The target is the divalent-cation tolerance protein CutA from Actinomycetes: MSDQLCTVTITAESAEWLAGFIRGLVSNRLAACGNVIPAVRSIYAWDGEVQDDPEALALIHTRAEHVAAIVARADAEHPYDTPQVLAMPITESHPGYRQWVIDQTEPLSDAATR

The starting binder is a nanobody (VHH) of 124 residues: QVQLVESGGGSVQAGGSLRLSCAASGSTSSIKTMAWFRQAPGKGREGVAVIGKRPYYADAVKGRFTISQDNAKNTLYLQMNSLKPEDTAMYYCAARSTTNVGGRLLRDSHFQYWGQGTQVTVSS

A model of the two together, with the target as the first chain:
Amino acid sequence: MSDQLCTVTITAESAEWLAGFIRGLVSNRLAACGNVIPAVRSIYAWDGEVQDDPEALALIHTRAEHVAAIVARADAEHPYDTPQVLAMPITESHPGYRQWVIDQTEPLSDAATR
Amino acid sequence: QVQLVESGGGSVQAGGSLRLSCAASGSTSSIKTMAWFRQAPGKGREGVAVIGKRPYYADAVKGRFTISQDNAKNTLYLQMNSLKPEDTAMYYCAARSTTNVGGRLLRDSHFQYWGQGTQVTVSS
């Protein structure tokens, strides 16, 4: 339960902004790491018209228990009024990588019990 | 209706500074977001800075330009420091009445109201 992993996806206009956001998460042990894809095409409706815009995409790997904190941090820091911040559970993983993600993040249960 | 009028453009040497102003009038209470765009000769219009929930900057100007707003005067500012010849362009003030849900903040098609522009020329 406390060991369930998630990947959180976030889009933004700037890859550099995403990199800075991820640095903050990693420094605070809210995430183990993140990948930044500097160019994706975001296809969406705006004012009734379909858009096709370049954006950047972050993939952030962490514990499921930290998703709420990441969402709150994105809400406070992301330049968009309503940013895309989505979490997907990781159902299977390389066991060494799974353990590494756990080791690089601060468990809520340890903080709460202490 | 919202009207936007830019001022403060001019010619400076590289390394210099300029401060642009944009006065908004009309139905200004409907404005949710204001921004600066620029267009260099022979190039497309590109976003420079936007101020909505918080300031946001294009990578090319981050650390050199500062966007700010005086709500009492319905005025948007762009402080431009450490200017480079690449910053030479017509600078436009833009505004919209909608908030951003996904998508790019600095997409010109998201903006409804535009000023006529003010020229900034940076010589080497």
């Amino acid at each position: 339960m406390s060991d369930q992993l998630c990947t959180v996806t976030i889009t933004a206009e700037s890859a550099e902004w995403l990199a800075g956001f991820i640095r903050g998460l990693v420094s605070n042990r809210l995430a183990a790491c993140g990948n930044v894809i500097p160019a994706v095409r975001s296809i969406y409706a705006w004012d009734g018209e379909v858009q096709d815009d370049p954006e950047a995409l972050a993939l952030i790997h962490t514990r499921a228990e930290h998703v709420a904190a990441i969402v709150a941090r994105a809400d406070a820091e992301h330049p968009y009024d309503t940013p895309q911040v989505l979490a997907m559970p990781i159902t299977e993983s390389h066991p060494g990588y799974r353990q590494w993600v756990i080791d690089q993040t601060e468990p809520l249960s340890d903080a709460a019990t202490r | 209706q919202v009207q936007l009028v830019e001022s403060g453009g001019g010619s400076v040497q590289a390394g210099g500074s300029l401060r642009l102003s944009c006065a908004a009038s009309g139905s200004t209470s409907s404005i949710k977001t204001m921004a600066w765009f620029r267009q260099a000769p022979g190039k497309g219009r590109e976003g420079v800075a936007v101020i909505g929930k918080r300031p946001y900057y294009a990578d090319a100007v981050k650390g050199r330009f500062t966007i700010s707003q005086d709500n009492a005067k319905n005025t948007l500012y762009l402080q431009m420091n450490s200017l480079k010849p690449e910053d030479t362009a017509m600078y436009y003030c833009a505004a919209r009445s909608t908030t951003n849900v996904g998508g790019r903040l600095l997409r010109d098609s998201h903006f409804q109201y535009w000023g006529q522009g003010t020229q900034v020329t940076v010589s080497s």

The site on CutA takes in strand residues Ser42, Tyr44, Trp46, Gln51, Asp53 and Glu55, helix residues Asp75 to Glu77, and loop residues Glu13 and His78 to Pro83. Numbering runs sequentially along each chain and follows no antibody scheme. All structures here are computed, and every outcome reflects a predicted interface score, with no affinity measured.

Each step mutates the parent sequence, meaning the best design so far, and is compared with it. Mutated residues always belong to the binder, and the partners they touch belong to CutA. The starting nanobody has no reliable binding pose, so its contacts are unknown.

Step 1 makes p.Asn100Tyr and p.Gly102Ser in CDR3, adding an aromatic ring and replacing a flexible glycine. The variant is inferior by the score. Its placement is also uncertain, leaving no contacts to explain the result.

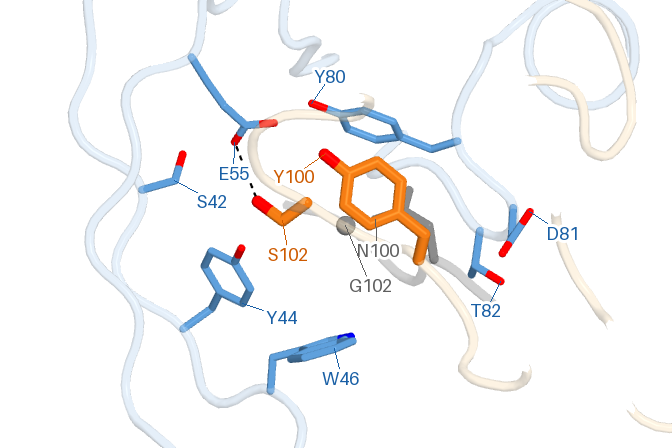
The p.Asn100Tyr and p.Gly102Ser mutations, with old side chains in gray, new ones in orange and CutA residues, including Tyr44, Trp46 and Tyr80, in blue. These views use one predicted model apiece and draw its polar contacts as dashes; some don't hold up in repeat predictions, and the text doesn't count them.

Step 2 pairs p.Asn100Phe with p.Leu105Lys, making one CDR3 position hydrophobic and another charged. By the score, this pair is inferior, and the model still cannot place the binder reliably.

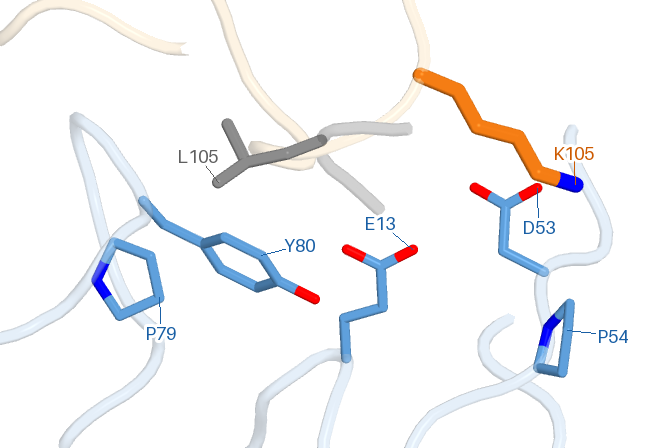
The p.Leu105Lys mutation with CutA Glu13, Asp53, Pro79 and Tyr80.

Step 3 removes a negative charge from CDR2 with p.Asp59Ala and tries p.Asn100Tyr again. The result is inferior, again without a dependable pose. An aromatic residue at 100 has not helped in any of these pairings, though it has not been tested alone.

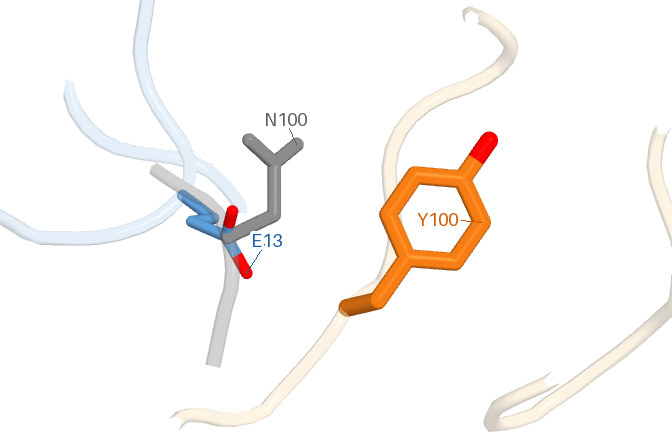
The p.Asn100Tyr mutation in superimposed designs, with CutA Glu13.

Step 4 replaces two hydroxyl-bearing side chains with nonpolar ones, through p.Tyr56Met in CDR2 and p.Thr99Ile in CDR3. The score marks the variant as inferior, and its pose is too uncertain to suggest why.

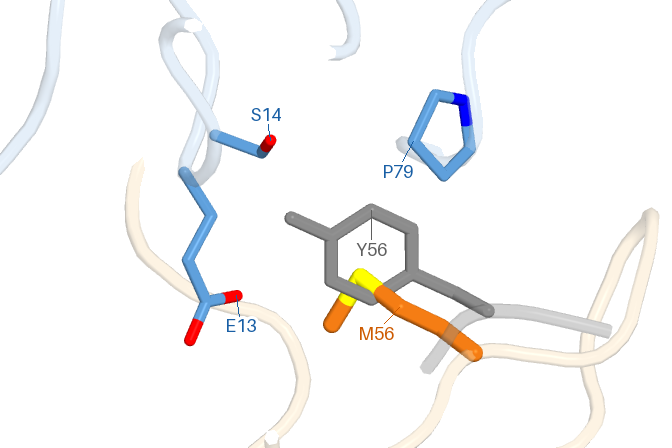
The p.Tyr56Met mutation with CutA Glu13, Ser14 and Pro79.

Step 5 combines p.Arg54Tyr in CDR2 with p.Leu105Phe and p.Arg107His in CDR3. This variant is inferior by the score and has no settled pose. Giving up two arginines may be costly against so acidic a site, but no contacts are available to confirm that.

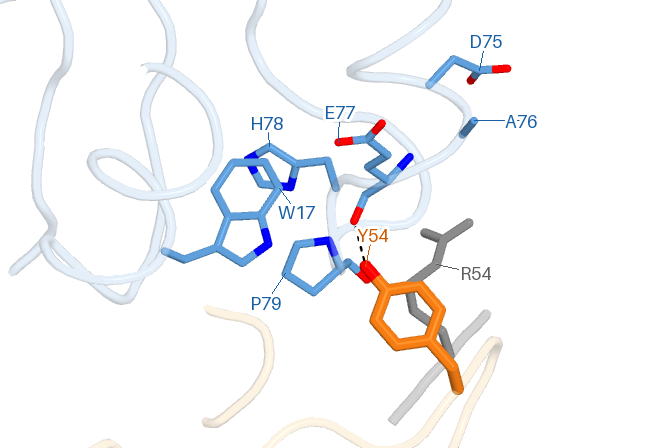
The p.Arg54Tyr mutation with CutA Trp17 and Asp75 to Pro79.

Step 6 changes neighboring CDR3 residues of the starting sequence with p.Thr99Arg and p.Asn100Gln. The pair is superior by the score and becomes the parent sequence. A credible pose now appears, in which Arg99 rests against Asp81. Gln100 packs against Tyr80, and its backbone hydrogen-bonds to Asp81 and Thr82. Longer polar side chains and an extra positive charge plausibly help CDR3 settle on this acidic loop, although neither mutation can take the credit alone.

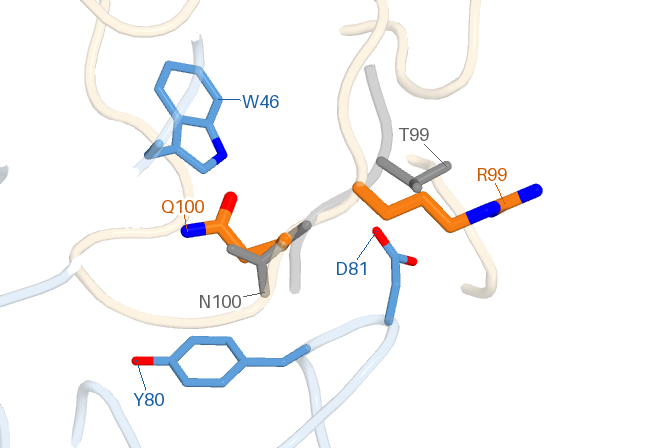
The p.Thr99Arg and p.Asn100Gln mutations with CutA Trp46, Tyr80 and Asp81.

Step 7 makes p.Thr98Trp, p.Arg104Tyr and p.Gln112Lys, all in CDR3. In the parent sequence, Thr98 hydrogen-bonds to Trp46 and lies against it and Asp47, Arg104 leans on Glu13, and Gln112 hydrogen-bonds to Asp47. The variant is far inferior by the score, and the pose is no longer reliable. Tryptophan may be too bulky for the threonine's place, and tyrosine removes a positive charge beside Glu13, but these effects cannot be separated.

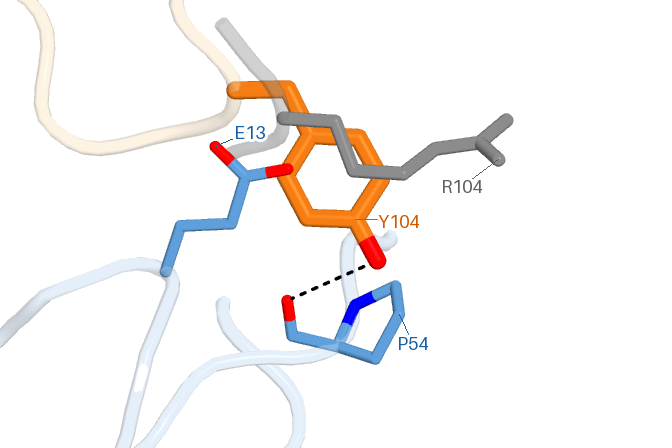
The p.Arg104Tyr mutation with CutA Glu13 and Pro54.

Step 8 tests p.Arg107Pro and p.Gln112Glu in CDR3, where Arg107 forms a salt bridge with Asp53 and Gln112 bonds to Asp47. The score falls to a far inferior level, and no trustworthy pose remains. Proline cannot make the salt bridge and restricts the backbone, while glutamate would bring a like charge toward Asp47. Either could account for the loss.

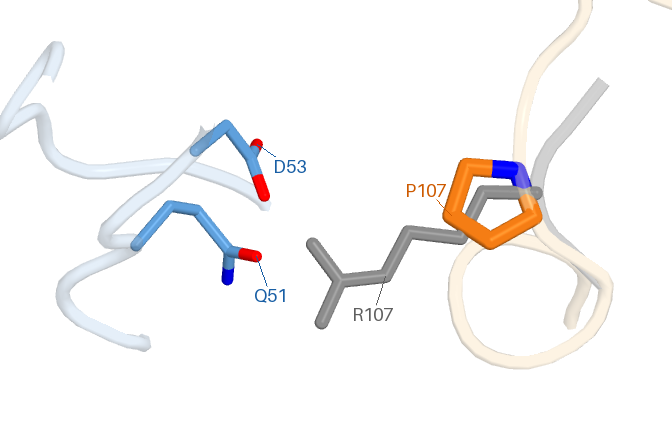
The p.Arg107Pro mutation in superimposed designs, with CutA Gln51 and Asp53.

Step 9 introduces p.Arg99Tyr and p.His110Arg at CDR3 positions that touch Asp81 and Trp46, respectively. The variant is about level by the score, so the parent sequence stays. Tyr99 still meets Asp81 and adds a backbone hydrogen bond to Trp46. Arg110 keeps the Trp46 packing, hydrogen-bonds to Tyr44 and Gln51, and forms a salt bridge with Asp53. The contacts do not explain the tie, which shows that a richer network need not score better.

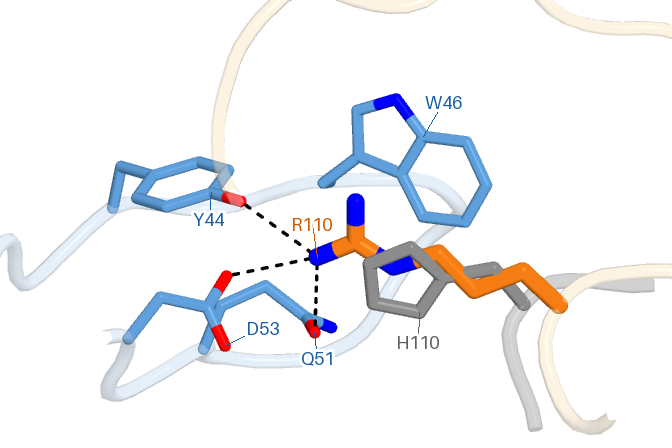
The p.His110Arg mutation with CutA Tyr44, Trp46, Gln51 and Asp53.

Step 10 makes p.Arg54Lys and p.Arg104Val. Arg54 in CDR2 packs against Ala76 and hydrogen-bonds to the backbone of Asp75, Ala76 and His78, while Arg104 touches Glu13. The outcome is inferior by the score. Lys54 bonds to the backbone of Ala76 and Glu77 and lies against Glu77 and Pro79, and Val104 touches Glu13 and Asp53. Elsewhere contacts shift: binder Tyr56 reaches Glu13, for example, but Arg96 and Thr98 stop packing against Trp46. Arginine's broad guanidinium group probably suits the carbonyls at the helix end better than lysine's single amine, though the uncharged valine between acidic residues may also be responsible.

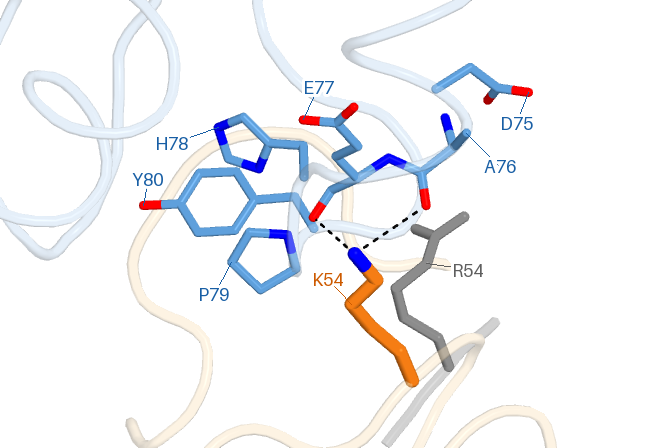
The p.Arg54Lys mutation with CutA Asp75 to Tyr80.

Step 11 combines p.Arg54Ser, p.Gln100Tyr and p.Gln112His. The old residues hold the helix end, the Tyr80 to Thr82 loop and Asp47, respectively. By the score, the variant is far inferior, and its position on CutA becomes uncertain. Serine is probably too short to replace the arginine's hydrogen bonds, but with three attachment points changed together the cause stays open.

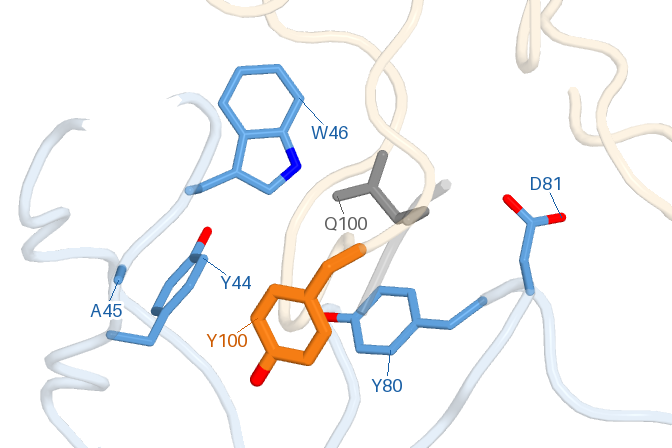
The p.Gln100Tyr mutation in superimposed designs, with CutA Tyr44, Trp46, Tyr80 and Asp81.

Step 12 alters the middle of CDR3 with p.Gly102Pro, p.Gly103Tyr and p.Leu105Met. The old residues all make backbone hydrogen bonds: Gly102 to Tyr44, Gly103 to Glu55 and Tyr80, and Leu105 to Glu13. Leu105 also packs against Pro79 and Tyr80. This combination is superior by the score and becomes the parent sequence. Packing replaces those bonds, with Pro102 against Thr82, Tyr103 against Ser42 and Tyr44, and Met105 along Pro79, Tyr80 and Asp81. Binder Val101 now reaches Trp46, while Arg96, Arg99 and Gln100 lose packing contacts. Replacing the glycines likely stiffens the loop and covers more of the target, though the gain belongs to the set as a whole.

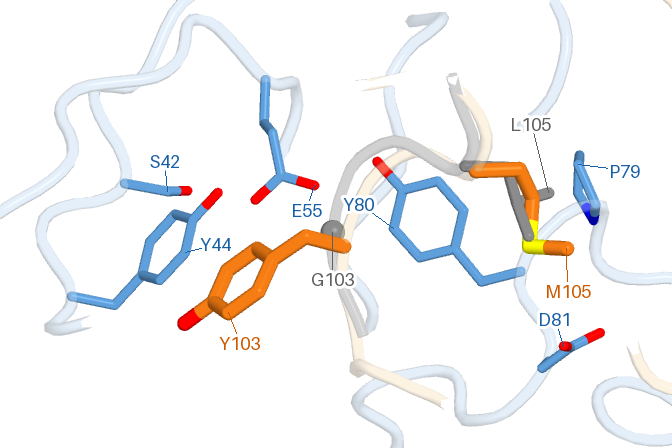
The p.Gly103Tyr and p.Leu105Met mutations in superimposed designs, with CutA Ser42, Tyr44, Glu55 and Pro79 to Asp81.

Step 13 makes p.Arg104Lys and p.Ser109Ile in CDR3. Arg104 at this point packs against Glu13 and Tyr80 and forms a salt bridge with Glu13, and Ser109 hydrogen-bonds to Gln51. The score rates the pair superior, and both mutations are carried forward. Lys104 preserves the arginine's contacts, while Ile109 packs against Trp46 and Gln51 and bonds to Trp46 through its backbone. Binder Arg96 gains a salt bridge with Asp81, and Thr98 stops packing against Trp46. Covering the indole ring with a hydrophobic side chain while keeping the charge at 104 is a plausible explanation, but neither change is isolated.

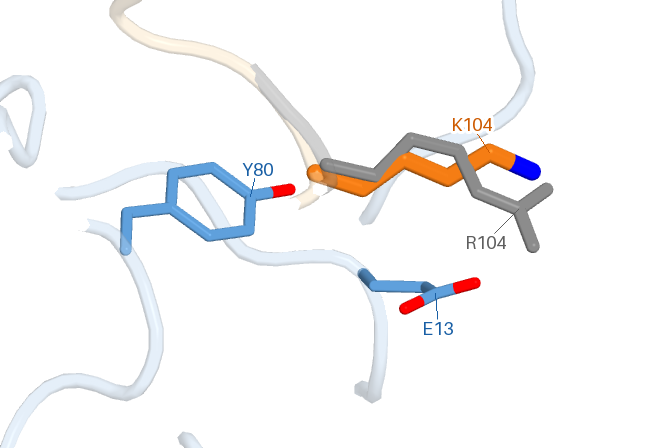
The p.Arg104Lys mutation with CutA Glu13 and Tyr80.

Step 14 tries p.Arg96His and p.Arg107Asn in CDR3. Arg96 forms a salt bridge with Asp81, and Arg107 forms one with Asp53, packs against it and hydrogen-bonds to Gln51. The variant is far inferior by the score and cannot be placed with confidence. Both replacements are shorter and largely neutral, so the likely cause is the loss of these charge pairs.

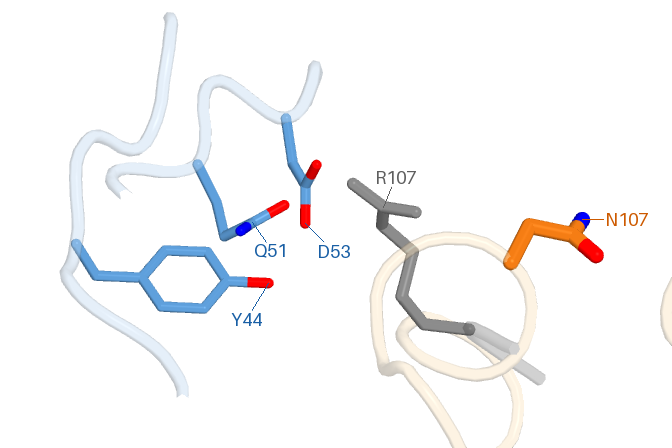
The p.Arg107Asn mutation in superimposed designs, with CutA Tyr44, Gln51 and Asp53.

Step 15 makes p.Thr28Ile alone, at a CDR1 position with no consistent contact to CutA. The score is essentially unchanged, and the parent sequence is kept. Ile28 finds no steady partner either, so its added hydrophobic surface presumably has nothing to cover.

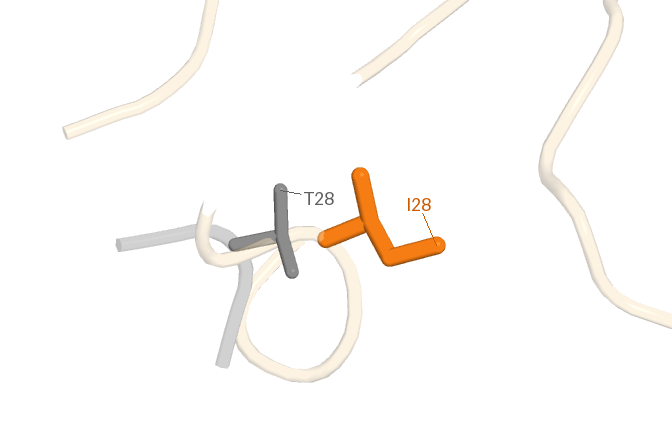
The p.Thr28Ile mutation, with no CutA residue close enough to draw.

Step 16 makes p.Arg107Lys alone, changing the CDR3 residue that engages Gln51 and Asp53. Lysine is superior by the score and enters the parent sequence. It keeps the Gln51 hydrogen bond and both the packing and the salt bridge with Asp53, and it adds a hydrogen bond to Tyr44. Its compact amine probably fits among these side chains better than a guanidinium group does, while retaining the charge that proline and asparagine lack.

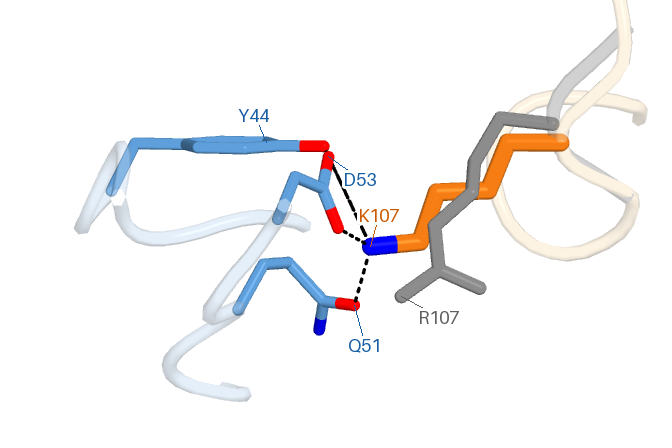
The p.Arg107Lys mutation with CutA Tyr44, Gln51 and Asp53.

Step 17 pairs p.Gly52Glu in CDR2 with p.Pro102Tyr in CDR3. Gly52 only grazes Asp81, and Pro102 sits against Thr82. The result is far inferior by the score, with no dependable pose. Glutamate could crowd and repel Asp81, and tyrosine could undo the loop shape that proline supports, but their shares are unknown.

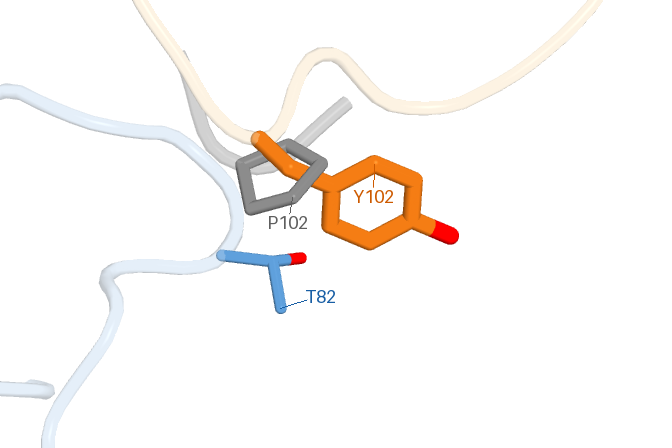
The p.Pro102Tyr mutation with CutA Thr82.

The best design overall comes from step 16 and carries p.Thr99Arg, p.Asn100Gln, p.Gly102Pro, p.Gly103Tyr, p.Arg104Lys, p.Leu105Met, p.Arg107Lys and p.Ser109Ile. It is far superior to the start by the score, and its interface is predicted with moderate confidence.

Its sequence is: QVQLVESGGGSVQAGGSLRLSCAASGSTSSIKTMAWFRQAPGKGREGVAVIGKRPYYADAVKGRFTISQDNAKNTLYLQMNSLKPEDTAMYYCAARSTRQVPYKMLKDIHFQYWGQGTQVTVSS

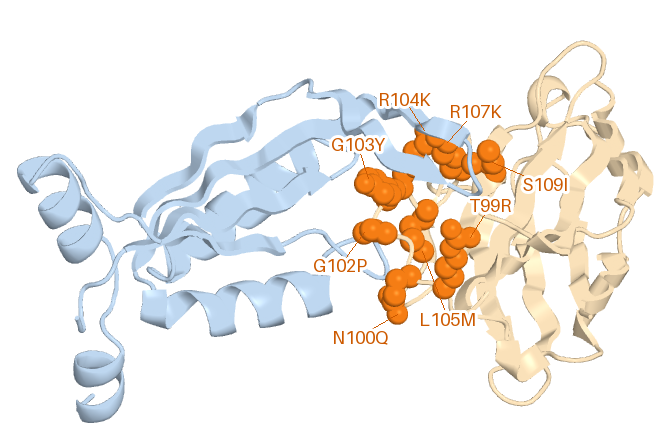
The final complex, with CutA in pale blue, the binder in pale orange and side chains that differ from the start as orange spheres.

Against this site, the predictions favor long, positively charged binder side chains facing CutA's acidic residues: Lys53 at Asp75, Arg96 at Asp81, Lys104 at Glu13 and Lys107 at Asp53. The choice of cation appears to depend on the partner. Lysine is favored at 107, the only gain traced to a single mutation, while arginine seems suited to the backbone carbonyls facing position 54.

The predictions also favor CDR3 packing over the target's aromatic residues. Val101, Ile109 and His110 cover Trp46, Tyr103 lies on Tyr44, Met105 meets Tyr80, and Pro102 rests on nearby Thr82. Hydrogen bonds from binder Thr33 to Asp81, Tyr56 to Glu13 and His110 to Tyr44 complete the interface. Arg99 and Gln100 arrive with the first credible pose but are not among the final contacts, so any lasting role may be indirect.

The predictions disfavor removing the positive charge at 54, 96, 104 or 107, adding acidic residues near Asp47 or Asp81, and placing large aromatic rings at 98, 100 or 102. Each of these warnings comes from combined mutations, so it is less certain than a result from a single change.